The target is the CRISPR type III-B/RAMP module-associated protein Cmr5 from Fervidobacterium.

Target sequence: MTELIKKAVECVSEIYRTSSKEDKDKYLSTVKGLCSMIIQNGLYGTILFLKVKEHDKLIDHLDALIEIQTGEKNFSQKVINGTAEQNSKYFKIQYAALEGVKWLRRYADIYLGGEEND

Starting antibody Fv, with VH and VL each numbered sequentially: VH: EVQLVESGGGLVQPGRSLRLSCTASGFTFSDYDMSWVRQAPGKGLEWVAEILIKSDNYHTEYAESVKGRFTISRDDSKSIVYLQMNSLRTEDTALYYCTRLISEVSDKYFFEVEYMDVWGKGTTVTVSS VL: DIQMTQSPSSVSASVGDRVTITCRASQSVRYGLNWYQQKPGKAPKLLIYAIDTLESGVPSRFSGSGSGTDFTLTISSLQPEDFASYFCQQSFSVHYTFGGGTKVEME

Backbone model:
């Protein structure tokens, strides 16, 4: 739990400190809908969508959140390469992604939610 | 022993340029963000610029007072951070410190905090006609 | 930029006194509030980061407190080596700012 929360803070802080206002707004908007997207379309389809829309930073952050909880490295690359299997391990990874996105959204709201004034 | 040693300061006329260097030793330089902070004679501290590490694409930020005139850069192979100061003004007269930045997520607050844990001795820049 | 207003600008005190320095930010800096000590002719030295976390080697007579916009550095029993200038600094904004400093000098 502590490690997951810290990773989520690290991910959002990177965006806050280094990204343009446009990219911050894009990240925040996408993260707000990400949990619903995973629930409705699955993690596999969500990663492919993020790749098509060129949300590369968010894909990297999702990988990090999955890794800290499951030890699975570079899961997004397996999805993109078509080698990710949808079995019981996959559903554990999807559950971890959902937990990670909840914290990511919370900290994205905290760090990026005041962007109207920047 | 962790050390930061600045050099390159001097007396220059307004409109001229100087390049400051800061040599780091005693730690893995490429793992740390770096910054410059200045202190005008008898005055307080003013942050000038920062440069992040390679994994952050060497992202830079500048104080508004120096933006467009100063450029921070680093050479990880030499463990040196630079400050190129162009179009110098009399108000740039100060002692310039090199600092190491620490960025970490607080276990207590679950919030990223940044602070300057190592400071050099500084190098003096005097801009005077 | 977030403005940091530090008070008092100076204080005269004796060894053993309790010294309190305050720092106010123009807007919330959340937990990104640090304190530095600077002795004459020396570089600043980190004392406290994240409001109340003492840097390694800093004596326990130093403490920090506060939240959001209002912060306090306290020296519970002033020692001869504590006569120095003290600066608060916010690091929440990507453009860090320092308070104007407080000089603690011998009465």
């Amino acid at each position: 739990m502590t490690e997951l929360i810290k990773k989520a803070v690290e991910c959002v802080s990177e965006i806050y400190r280094t990204s343009s206002k446009e990219d911050k707004d894009k990240y925040l908007s996408t993260v707000k809908g990400l949990c619903s997207m995973i629930i409705q379309n699955g993690l596999y389809g969500t990663i492919l969508f993020l790749k098509v829309k060129e949300h590369d930073k968010l894909i990297d952050h999702l990988d990090a959140l999955i890794e800290i909880q499951t030890g699975e490295k570079n899961f997004s690359q397996k999805v993109i390469n078509g080698t990710a299997e949808q079995n019981s391990k996959y559903f554990k990874i999807q559950y971890a992604a959902l937990e990670g996105v909840k914290w990511l959204r919370r900290y994205a709201d905290i760090y990026l939610g005041g962007e109207e004034n920047d | 022993e962790v050390q930061l040693v600045e050099s390159g300061g001097g007396l220059v006329q307004p409109g001229r340029s100087l390049r400051l260097s800061c040599t780091a030793s005693g730690f893995t330089f490429s793992d740390y963000d770096m910054s410059w902070v200045r202190q005008a004679p008898g005055k307080g501290l003013e942050w000038v610029a920062e440069i992040l590490i390679k994994s952050d694409n060497y992202h830079t930020e500048y104080a508004e007072s120096v933006k467009g005139r100063f450029t921070i850069s680093r050479d990880d192979s030499k463990s040196i951070v630079y400050l190129q100061m162009n179009s110098l003004r009399t108000e740039d007269t100060a002692l310039y410190y090199c600092t190491r930045l620490i960025s970490e997520v607080s276990d207590k607050y679950f919030f990223e905090v940044e602070y300057m844990d190592v400071w050099g001795k500084g190098t003096t820049v005097t801009v005077s006609s | 930029d977030i403005q940091m207003t530090q008070s008092p600008s100076s204080v005269s005190a004796s060894v053993g006194d309790r010294v309190t320095i305050t720092c106010r930010a123009s807007q919330s800096v959340r937990y990104g509030l640090n304190w530095y000590q600077q002795k004459p002719g020396k570089a600043p030295k980190l004392l406290i980061y994240a409001i109340d976390t003492l840097e390694s080697g800093v004596p326990s007579r130093f403490s920090g407190s506060g939240s959001g916009t209002d912060f306090t550095l306290t020296i519970s029993s002033l020692q001869p080596e504590d006569f120095a200038s003290y600066f608060c600094q916010q690091s929440f904004s990507v453009h860090y700012t320092f308070g104007g400093g407080t000089k603690v000098e011998m009465e």

All structures and binding effects described here are computed, and none has been measured.

The first variant changes VL phenylalanine 92 to isoleucine in CDR-L3, where the Phe92 backbone hydrogen bonds to target Tyr16. Computed binding goes down sharply. The antibody can no longer be placed reliably on the target, so the cause is uncertain, though isoleucine, which branches close to the backbone, may distort the loop. The starting sequence remains the working design.

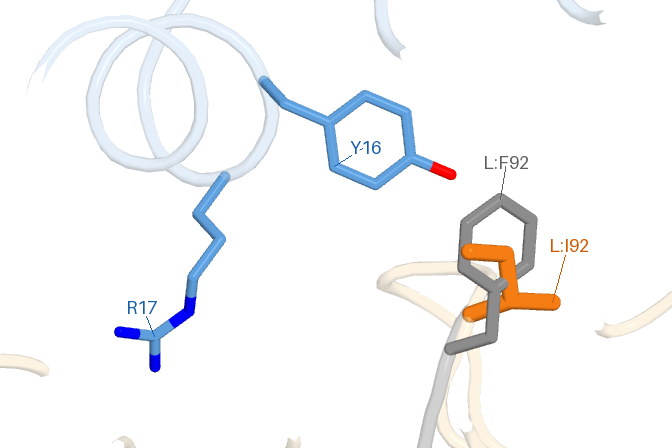
VL phenylalanine 92 to isoleucine, with the old side chain gray, the new one orange, and target Tyr16 and Arg17 blue. Throughout, dashed lines are the polar contacts of just the one model drawn; the text counts only contacts that most of the models share.

The next variant pairs VH aspartate 107 to lysine with VL arginine 30 to histidine. Asp107, in CDR-H3, forms a salt bridge with target Lys6, while Arg30, in CDR-L1, grazes target Ile110. Computed binding falls steeply, and no dependable model of the complex emerges. Repulsion between the two lysines is a plausible cause, but the effects of the edits cannot be separated. Neither is kept.

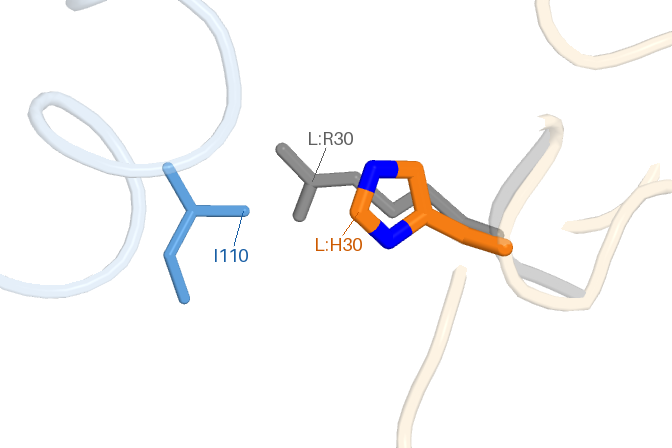
VL arginine 30 to histidine near target Ile110, with the variant overlaid on the working design's pose.

In CDR-L3, VL serine 91 to tyrosine comes together with VL phenylalanine 92 to aspartate. Ser91 has no lasting target contact, and Phe92 has its backbone bond to target Tyr16. Computed binding is about unchanged. Tyr91 only brushes target Arg17, and Asp92 does the same to Tyr16. A ring at position 92 thus seems dispensable, at least beside Tyr91. The working design stays as it is.

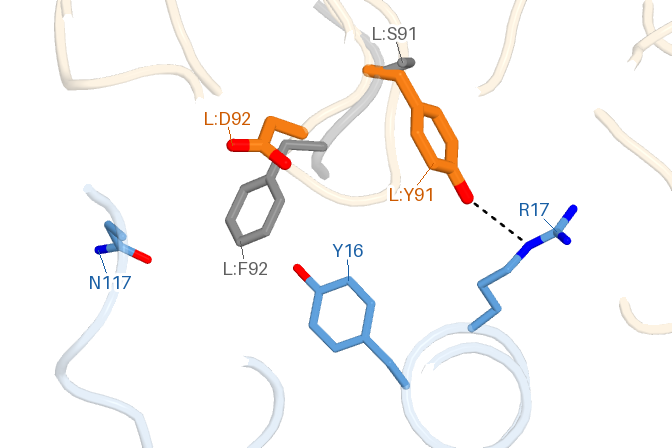
VL serine 91 to tyrosine and phenylalanine 92 to aspartate, with target Tyr16, Arg17 and Asn117.

VH phenylalanine 110 to leucine alters a CDR-H3 residue that lies against target Thr2, Ile5 and Lys6 and bonds through its backbone to target Tyr107. Computed binding goes up. Leu110 retains only the Ile5 packing and the backbone bond, but VH His59 gains a hydrogen bond to the backbone of target Thr18, and VL Val94 now meets target Tyr16. The smaller hydrophobic side chain may let the antibody settle better against the helices. This becomes the working design.

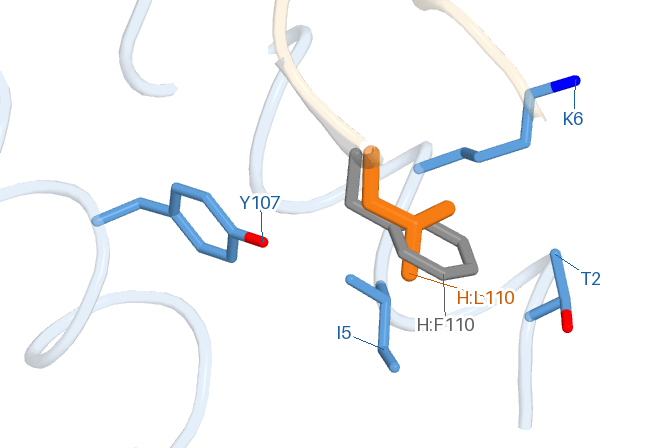
VH phenylalanine 110 to leucine among target Thr2, Ile5, Lys6 and Tyr107.

VH glutamate 104 to lysine reverses a charge at a CDR-H3 position with no consistent target contact. Computed binding holds roughly level. The lysine finds no partner on the target either, which probably explains the indifference, and the edit is left out.

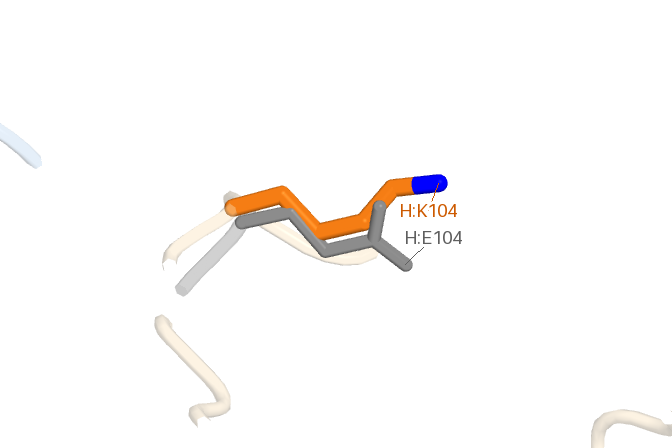
VH glutamate 104 to lysine, with no target residue near enough to show.

Farther along the loop, VH glutamate 114 to leucine replaces a residue that both rests against target Arg17 and forms a salt bridge with it. Computed binding rises. Leu114 still packs against Arg17, although the salt bridge is gone, as are the bond from VH His59 to target Thr18 and the packing of VL Val94 against target Tyr16 and Arg17. Other VH acids already pair with this arginine, so a nonpolar neighbor may serve it better than another charge that must shed water. The working design takes Leu114.

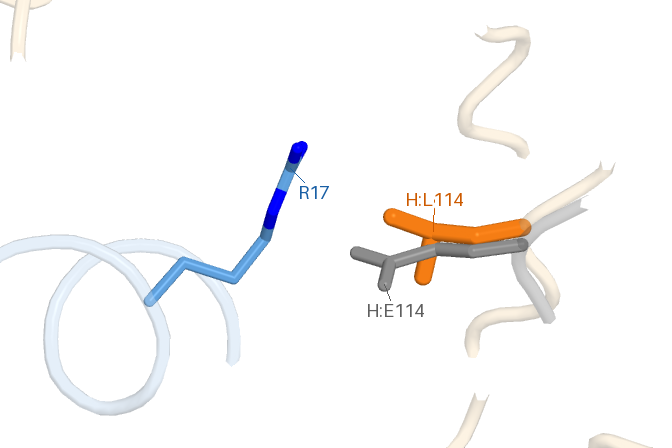
VH glutamate 114 to leucine beside target Arg17.

VH leucine 110 to isoleucine revisits the residue that touches target Ile5 and bonds to target Tyr107. Computed binding drops a long way. Ile110 contacts target Ile5 and Lys6, VH His59 regains its bond to target Thr18, and VH Val105 reaches target Glu10, but the backbone bond to Tyr107 disappears. Moving the branch nearer the backbone likely disturbs that bond, and the added contacts do not compensate. Leu110 stays.

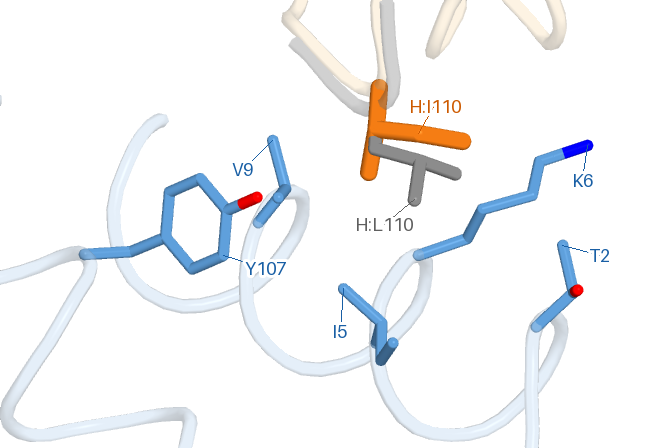
VH leucine 110 to isoleucine, with target Thr2, Ile5, Lys6, Val9 and Tyr107.

In CDR-H1, VH aspartate 33 to tyrosine changes a salt bridge partner of target Arg17. With this edit, computed binding goes up. Tyr33 makes no stable target contact, but the arginine changes partners. It leaves VH Glu50 and Leu52, gains packing and a salt bridge with VH Glu112, and hydrogen bonds to the VL Ser91 backbone. The benefit probably comes from this rearrangement, and Tyr33 joins the working design.

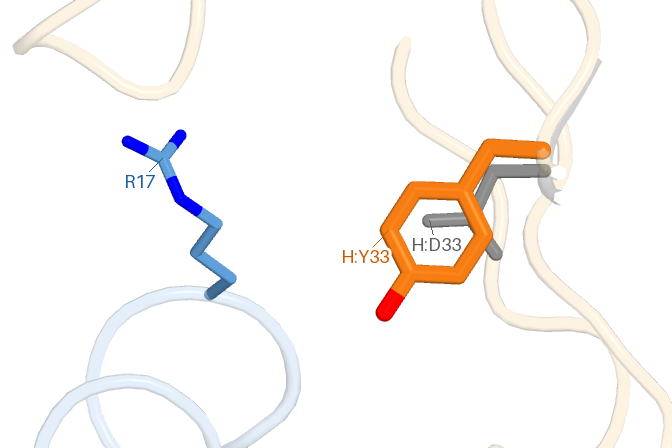
VH aspartate 33 to tyrosine, shown with target Arg17.

VH leucine 114 to alanine shortens a side chain lying against target Arg17. Computed binding goes down. Alanine no longer reaches the target, suggesting that leucine contributes through its nonpolar bulk as well as any benefit from being uncharged. Leu114 is retained.

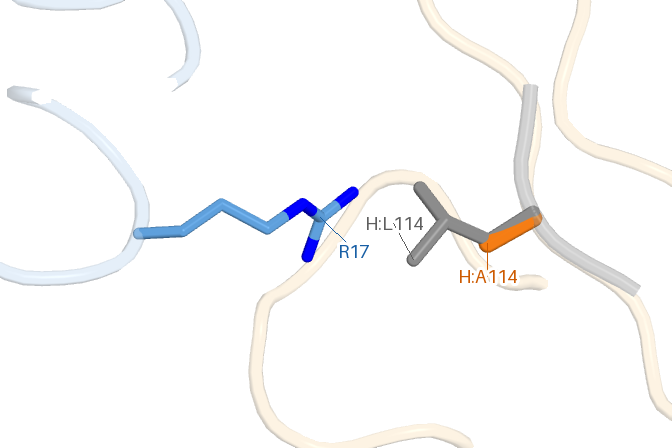
VH leucine 114 to alanine, shown with target Arg17.

VH histidine 59 to glutamate edits CDR-H2, where His59 hydrogen bonds to the backbone of target Arg17 and leans on target Thr18. The result is a large fall in computed binding. Glu59 preserves the Thr18 contact but loses the bond, plausibly because histidine can donate a hydrogen to a backbone carbonyl and a charged glutamate cannot. The working design keeps His59.

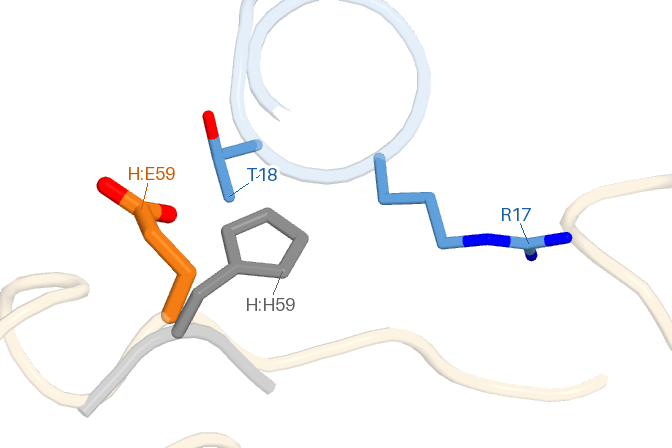
VH histidine 59 to glutamate next to target Arg17 and Thr18.

Another variant combines VH leucine 101 to valine with VL arginine 30 to lysine. Leu101, in CDR-H3, has no persistent target contact, and Arg30 just skims target Ile110. Computed binding goes up. Neither new residue holds on to the target, but VH Asp56 now packs against target Thr18, and VL Phe92 against target Tyr16. A small shift of the loops could be responsible, though neither edit can be credited alone. Both are carried forward.

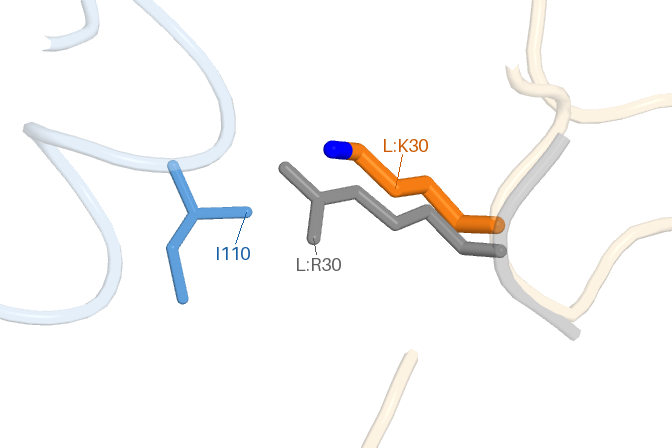
VL arginine 30 to lysine, shown with target Ile110.

VL serine 91 to tyrosine now comes on its own, at a residue whose backbone bonds to target Arg17. Computed binding declines. That bond survives, and new packing appears between VH Phe111 and target Tyr107 and between VL Val94 and target Tyr16. However, the packing just gained by VH Asp56 and VL Phe92 is lost, perhaps because the large ring nudges the interface. Ser91 remains.

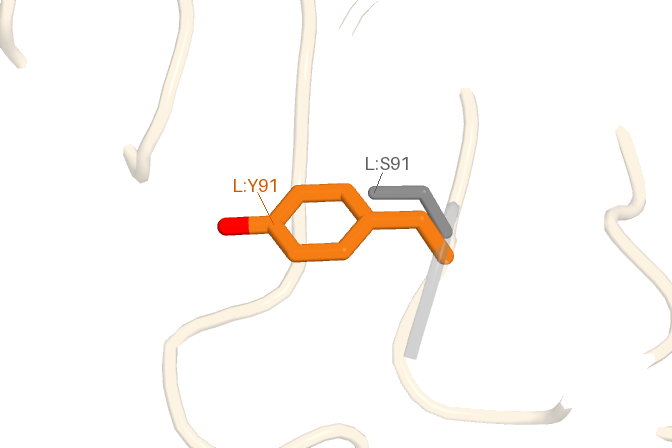
VL serine 91 to tyrosine, with no target residue close enough to draw.

VL lysine 30 to valine replaces a CDR-L1 residue that has no regular contact with the target. Computed binding goes down. Valine has no such contact either, so the contacts leave this result unexplained. Lys30 is kept.

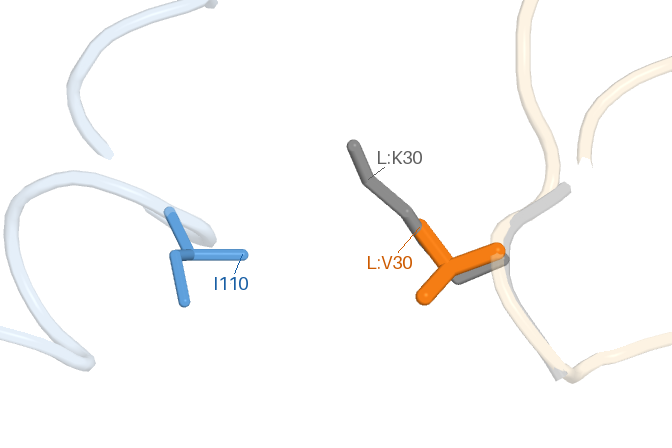
VL lysine 30 to valine, shown with target Ile110.

VH phenylalanine 111 to proline swaps out a CDR-H3 ring that sits against target Ile110 and Tyr111. Computed binding plunges, and the modelled complex is too uncertain to read. Proline removes the aromatic surface and restricts the backbone between two residues whose backbones bond to the target, and either effect could matter. Phe111 stays in place.

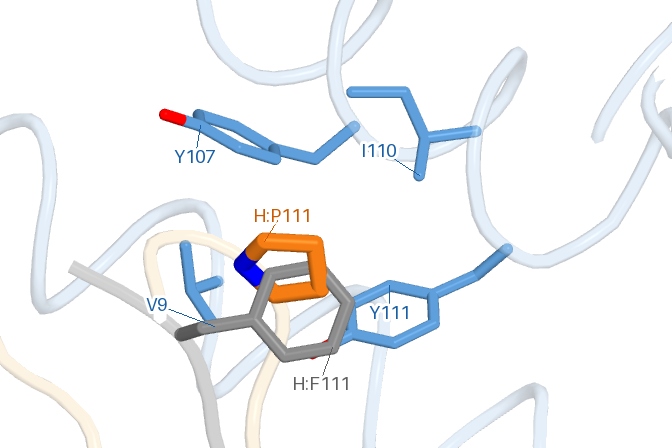
VH phenylalanine 111 to proline, with target Val9, Tyr107, Ile110 and Tyr111.

VH glutamate 112 to tyrosine changes the neighboring residue. On the target, Glu112 hydrogen bonds to Ser13, forms a salt bridge with Arg17, packs against both, and bonds through its backbone to Tyr111. Here computed binding goes down. Tyr112 keeps the packing and the backbone bond but loses both polar side-chain interactions, and VH Asp56 slips off target Thr18. A new hydrogen bond from VL Tyr96 to Arg17 apparently cannot make up for this, and the edit is dropped.

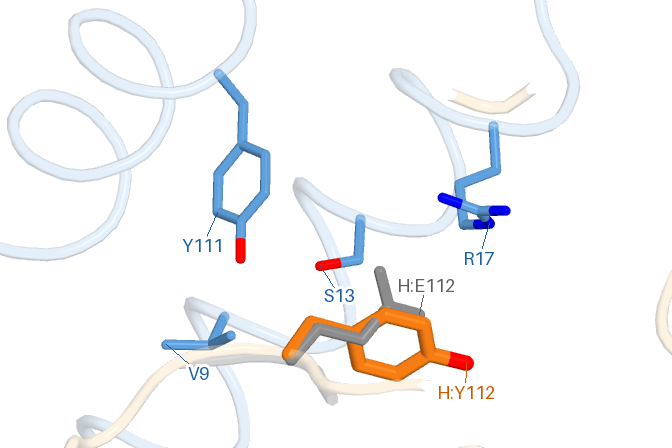
VH glutamate 112 to tyrosine among target Val9, Ser13, Arg17 and Tyr111.

The best design overall carries VH Tyr33, Val101, Leu110 and Leu114 with VL Lys30, and its computed binding is far above that of the start.

Its sequence is: VH: EVQLVESGGGLVQPGRSLRLSCTASGFTFSDYYMSWVRQAPGKGLEWVAEILIKSDNYHTEYAESVKGRFTISRDDSKSIVYLQMNSLRTEDTALYYCTRVISEVSDKYLFEVLYMDVWGKGTTVTVSS VL: DIQMTQSPSSVSASVGDRVTITCRASQSVKYGLNWYQQKPGKAPKLLIYAIDTLESGVPSRFSGSGSGTDFTLTISSLQPEDFASYFCQQSFSVHYTFGGGTKVEME

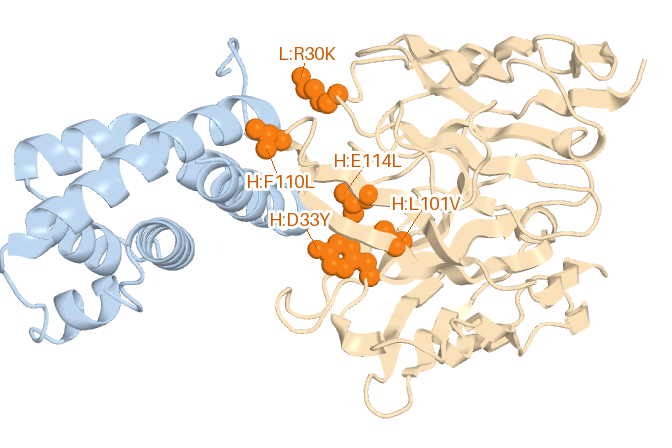
The whole final complex, with the target pale blue, the antibody pale orange and side chains that differ from the start as orange spheres.

Against these Cmr5 helices, the predictions favor an interface built around CDR-H3. In VH, that means leucine at 110 against target Ile5, with its backbone bond to target Tyr107 intact, and an aromatic ring at 111 against target Ile110 and Tyr111. It also means glutamate at 112 for target Ser13 and Arg17, and a sizeable nonpolar side chain at 114 beside that arginine. Target Lys6 meets VH Val105 and probably prefers an acid at VH 107.

Outside that loop, the predictions favor a hydrogen bond donor at VH 59, tyrosine over aspartate at VH 33, serine at VL 91 and lysine over valine at VL 30. They disfavor isoleucine at VH 110 or VL 92, proline at VH 111, and crowding target Arg17 with acids, where one well-placed salt bridge with nonpolar support appears to serve better.